Substitutions in a minibinder against a UTRA domain-containing protein

The target is a UTRA domain-containing protein from Hyphomicrobiales, and the sequence used here may represent a single domain of it.

Target sequence: MTAYRVEELDDETVLASHAVEAMAPVEAARKALGVEATLRGNAAKWIRVVELTDKPPTLLRLVRVQGVVGRRS

Starting binder, 72 residues: MSIKDLVAEIIKELKPSPEIKKVSRDGYNFYIAWLSKDRAEVEVENEDGDFQGFYMATKNDDGTIDVSVIMQ

The site on the target combines a helix (P25, V26, E27, R30) and the loop residue before it (A24), a loop running from A37 to R40, strand residues E51, T58, L60 and L62, and the C-terminal tail. The starting binder faces this site mainly with strands 2 to 5 and nearby loops. All structures and binding outcomes described here come from computation, and none has been measured. Each design is made from the best one so far, the incumbent, and compared with it. Substitutions always refer to the binder.

1. The first design carries S36D/F51Y/F54W. In the starting binder, S36 on strand 2 grazes target T58, loop residue F51 rests against target R71 and R72, and F54 on strand 4 packs against target V26 and L39. The modelled interface improves, and this design becomes the incumbent. W54 keeps the phenylalanine's partners and adds target T38 and L62, while Y51 retains only R71 and D36 remains marginal. Elsewhere, binder A33 and E43 lose packing with target L60 and L39, respectively, and binder L35 loses a backbone hydrogen bond to target T58. The larger indole plausibly covers the nonpolar surface more fully, although this design alone cannot apportion the gain.

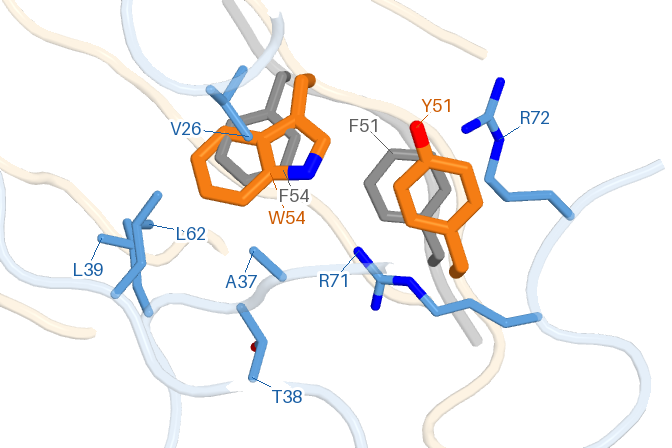
F54W and F51Y near target V26, T38, L39, L62, R71 and R72, with old side chains in gray, new ones in orange and target residues in blue. Here and below, any dashes link polar atoms that lie close in one sampled model; the text follows the consensus of the predictions, so the two can differ.

2. Y31L replaces a strand 2 tyrosine that lies against target L39 and R40. Predicted affinity is higher, and the substitution is carried forward. Leucine keeps both partners, so an aliphatic side chain appears sufficient here. Binder M71 gains contact with target E27, while binder E45 and Y51 stop packing against target R40 and R71, respectively. These shifts do not clearly explain the gain.

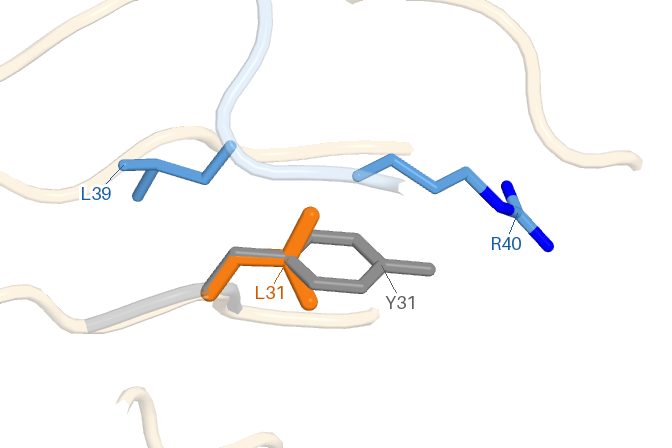
Y31L beside target L39 and R40.

3. W54F restores the original phenylalanine where tryptophan contacts target V26, T38, L39 and L62. The modelled interaction gets weaker, so W54 stays. F54 reaches all of those residues except L62, and binder E45 regains packing with target R40. This reversion isolates position 54 and suggests that the longer reach of the indole contributes to the gain in design 1.

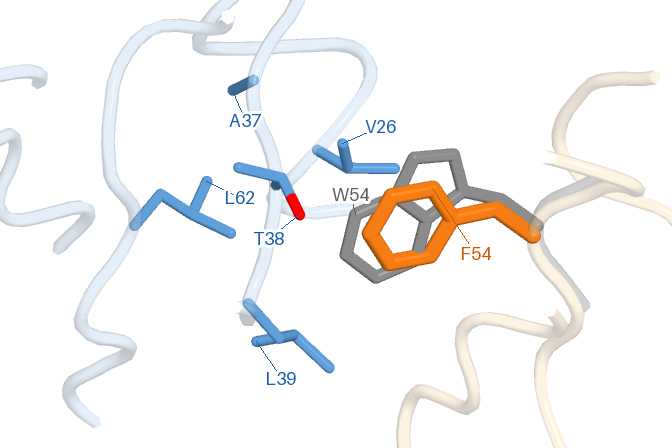
W54F among target V26, A37, T38, L39 and L62.

4. E41D/I70M/M71Y alters residues facing the target helix. Binder E41, on strand 3, packs against target P25 and V26 and hydrogen-bonds to the V26 backbone. On strand 5, I70 contacts target A24 and V26, and M71 contacts target V26, E27 and R30. Predicted affinity is much lower, and the incumbent stands. M70 keeps its partners and Y71 trades E27 for a hydrogen bond to R30, but D41 only brushes the target. Aspartate may be too short to pack against the helix, though its effect is not isolated.

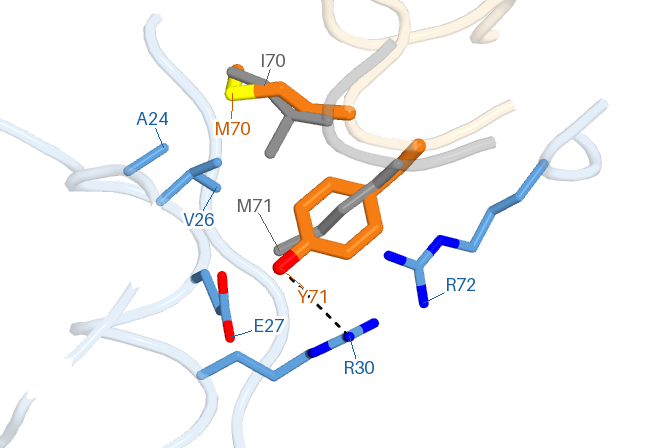
M71Y and I70M with target A24, V26, E27 and R30.

5. In E41Y/E43T/W54E, the helix contact E41 changes together with W54, which spans target V26, T38, L39 and L62, and with E43 on strand 3. E43 packs against target T38 and hydrogen-bonds to both T38 and the L39 backbone. The combination is predicted to be strongly deleterious and is dropped. No reliable binding arrangement emerges. Placing a charge on the nonpolar surface beneath W54 is one plausible cause, and removing the E43 carboxylate is another.

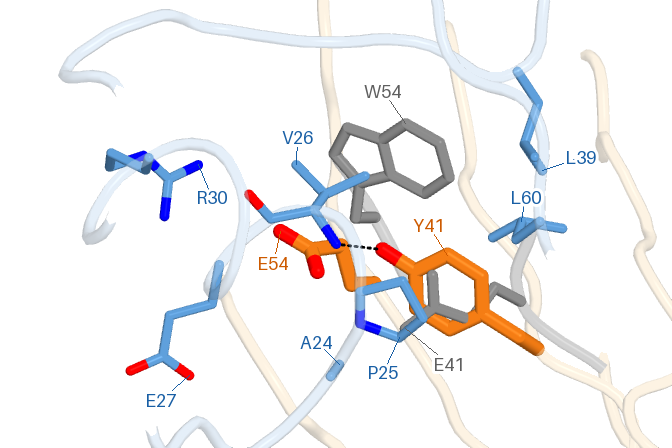
E41Y and W54E near target P25, V26, L39 and L60.

6. R39N/E41W/M71K replaces binder R39, which forms a salt bridge from strand 3 to target E51, along with E41 and M71, which both lie against the target helix. The modelled interface deteriorates sharply, leaving the incumbent in place. The binder cannot be positioned with confidence, so its new contacts are unknown. Asparagine cannot preserve the salt bridge, and tryptophan may be too bulky at position 41.

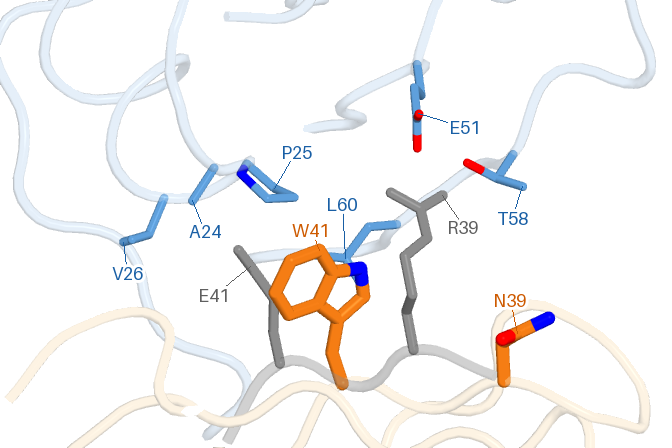
E41W and R39N with target P25, V26, E51 and L60.

7. L31A/E41S/M56V shortens three side chains. L31 contacts target L39 and R40, E41 contacts target P25 and V26, and M56 on strand 4 skims target A24 and P25. Predicted affinity is lower, and the design is not kept. A31 retains its partners and V56 stays peripheral, but S41 loses the helix and only grazes target L39 and L60. Binder I70 and M71 also lose some helix contact. New interactions of binder N29, E43 and E45 with target R40 apparently fail to offset these losses.

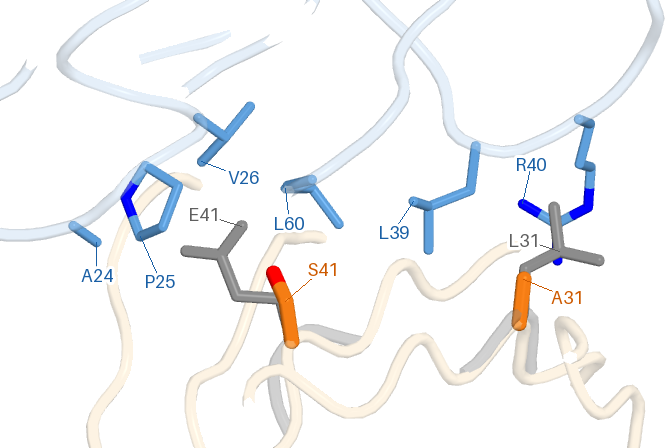
E41S and L31A near target P25, V26, L39 and R40.

8. E43D/E45Q/I70T changes the glutamate bonded to target T38 and L39, the strand 3 glutamate salt-bridged to target R40, and the isoleucine against target A24 and V26. The modelled interaction gets much weaker, and the incumbent is retained. The placement of the binder is uncertain. Aspartate keeps the charge at position 43 but may not reach the loop, although either accompanying substitution could also be responsible.

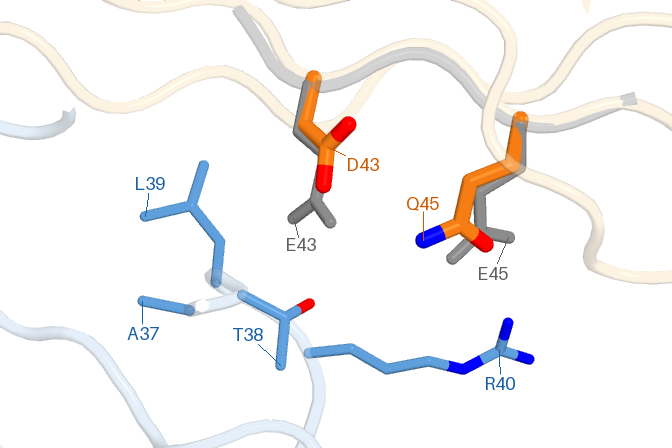
E43D and E45Q, superimposed on the incumbent's pose, with target A37, T38, L39 and R40.

9. I20L/E41Y/E45Q involves a loop isoleucine touching target L39, the E41 contact with target P25 and V26, and the E45 salt bridge to target R40. The set is predicted to be highly deleterious and is discarded. L20 still meets L39, and Q45 packs against and hydrogen-bonds to R40. Y41 lies on P25 and L60, leaving V26. Binder L35 loses target P25 and L60, and binder R39 loses its salt bridge to target E51, which suggests that the ring displaces its neighbours.

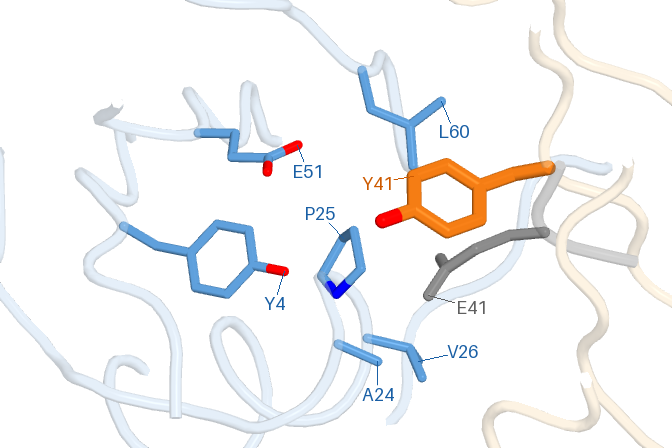
E41Y among target P25, V26, E51 and L60.

10. R39Y/E41Y/E43H puts rings along strand 3, where the existing residues engage target E51, the P25 and V26 pair, and the T38 and L39 pair, respectively. Predicted affinity is far lower, and nothing is carried forward. The model finds no dependable geometry for the complex. Crowding and lost polar interactions are both likely, but their effects cannot be separated.

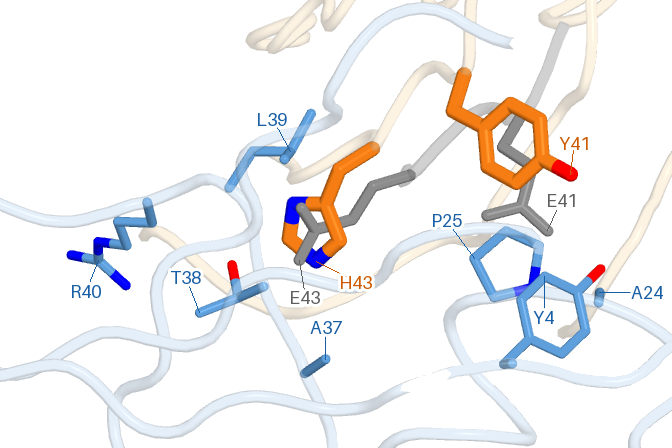
E41Y and E43H near target A24, P25, T38 and L39.

11. A33F/G49D/Q72R enlarges a strand 2 alanine that packs against target L39 and changes two loop residues. Binder G49 lightly touches target R40, and binder Q72 grazes target R72 and S73. The modelled interface deteriorates severely, so the incumbent remains. With no trustworthy placement, the cause is uncertain. Phenylalanine may not fit against L39, or the binder loop may need the flexibility of glycine.

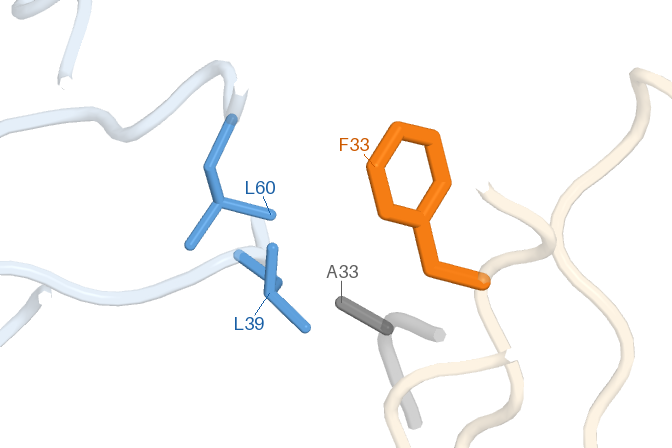
A33F beside target L39 and L60.

12. I32L exchanges a strand 2 residue in marginal contact with target L39 for its isomer. The substitution is predicted to be roughly neutral and is not adopted. L32 is just as peripheral, which probably explains why the change in branching matters little.

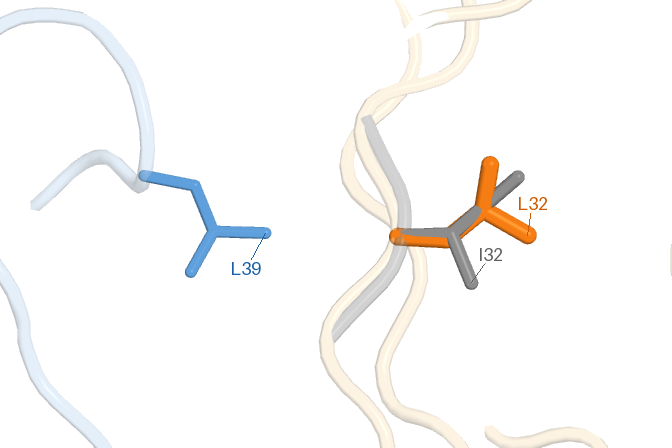
I32L beside target L39.

13. E43F changes only the glutamate that hydrogen-bonds to target T38 and the L39 backbone. The modelled interaction becomes far weaker, and E43 is kept. The variant has no well-defined position on the target. Phenylalanine adds bulk and cannot replace those hydrogen bonds, suggesting that this part of the loop needs a closely fitted polar partner.

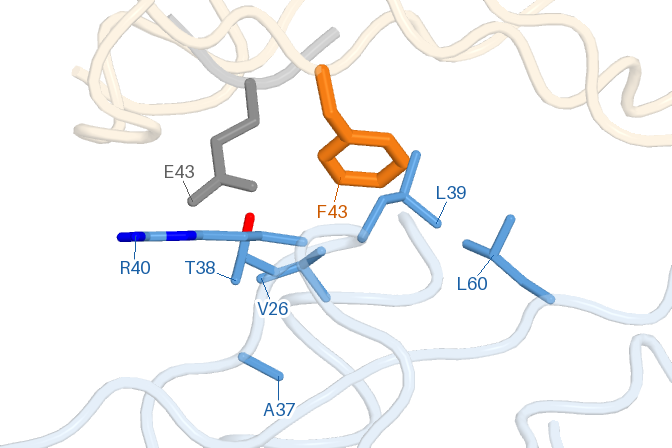
E43F with target A37, T38, L39 and R40.

14. E43Y places a ring bearing a hydroxyl at the same contact with target T38 and L39. Predicted affinity is again much lower, and the incumbent is unchanged. No convincing complex is obtained. Tyrosine can form hydrogen bonds, but its rigid ring probably cannot put the hydroxyl where the carboxylate sits.

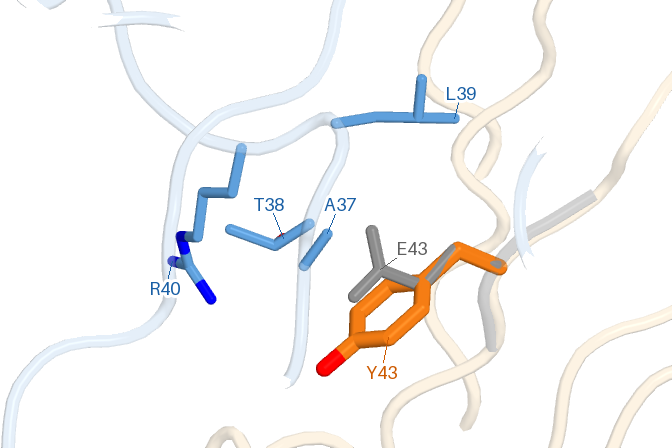
E43Y, superimposed on the incumbent's pose, with target A37, T38, L39 and R40.

15. K4E/I32V/E41M changes a helix 1 lysine with no persistent target contact, the isoleucine that grazes target L39, and the glutamate that packs against target P25 and V26 and bonds to the V26 backbone. The modelled interface improves, and this design becomes the incumbent. M41 gives up the hydrogen bond but covers A24 as well as P25 and V26. Binder M56 now packs against target A24, while binder I70 loses target V26. E4 still has no steady contact and V32 stays marginal, so M41 is the likeliest contributor, though it is not isolated. Methionine resembles glutamate in length and flexibility and may suit this nonpolar patch without the cost of burying a charge.

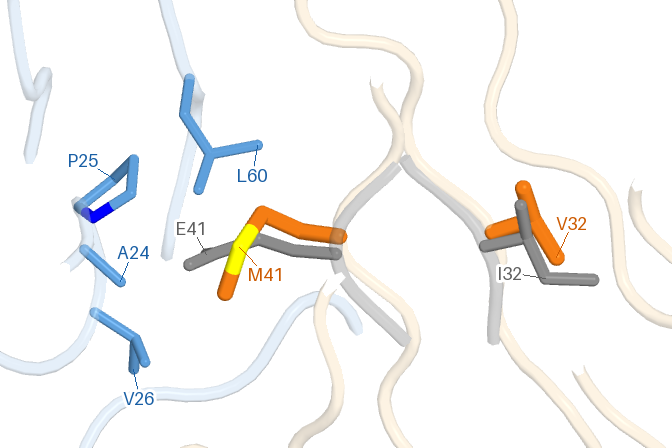
E41M and I32V with target A24, P25, V26 and L60.

16. E43R/I70L/M71R reverses the charge facing target T38 and L39, alters the I70 contact with target A24, and replaces the methionine on target V26, E27 and R30. The combination is predicted to be strongly deleterious and is rejected. The binder's location cannot be reliably assigned. An arginine side chain at position 43 cannot accept a backbone hydrogen bond, and one at position 71 may be repelled by target R30.

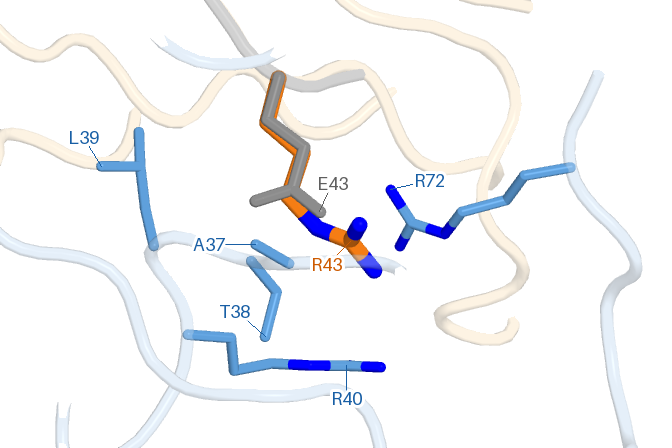
E43R, superimposed on the incumbent's pose, near target T38, L39 and R40.

Design 15 is the best overall, carrying K4E/Y31L/I32V/S36D/E41M/F51Y/F54W from designs 1, 2 and 15. Its predicted affinity is far higher than that of the starting binder, and its interface is modelled with confidence. In this complex, binder W54 also hydrogen-bonds to the backbone of target A37, and binder Y51 rests against target R72.

Final sequence: MSIEDLVAEIIKELKPSPEIKKVSRDGYNFLVAWLDKDRAMVEVENEDGDYQGWYMATKNDDGTIDVSVIMQ

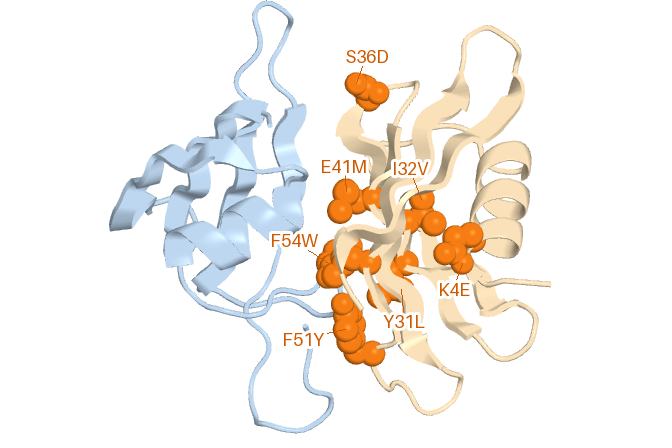
The whole final complex, with the target in pale blue, the binder in pale orange and side chains that differ from the start as orange spheres.

The predictions favor a binder that covers the target's nonpolar surface while keeping specific polar contacts with the T38 to R40 loop. Single substitutions give the clearest support, favoring glutamate at binder position 43 for target T38 and the L39 backbone, tryptophan over phenylalanine at 54 to span target V26, T38, L39 and L62, and leucine over tyrosine at 31. Combined substitutions point to a long, flexible side chain at 41, preferably methionine, against target A24, P25 and V26. More tentatively, they support keeping a small residue at 33, nonpolar I70 and M71 by the target helix, and the salt bridges from binder R39 and E45 to target E51 and R40. The predictions disfavor every tested design that replaces E43 or puts a short or aromatic side chain at position 41.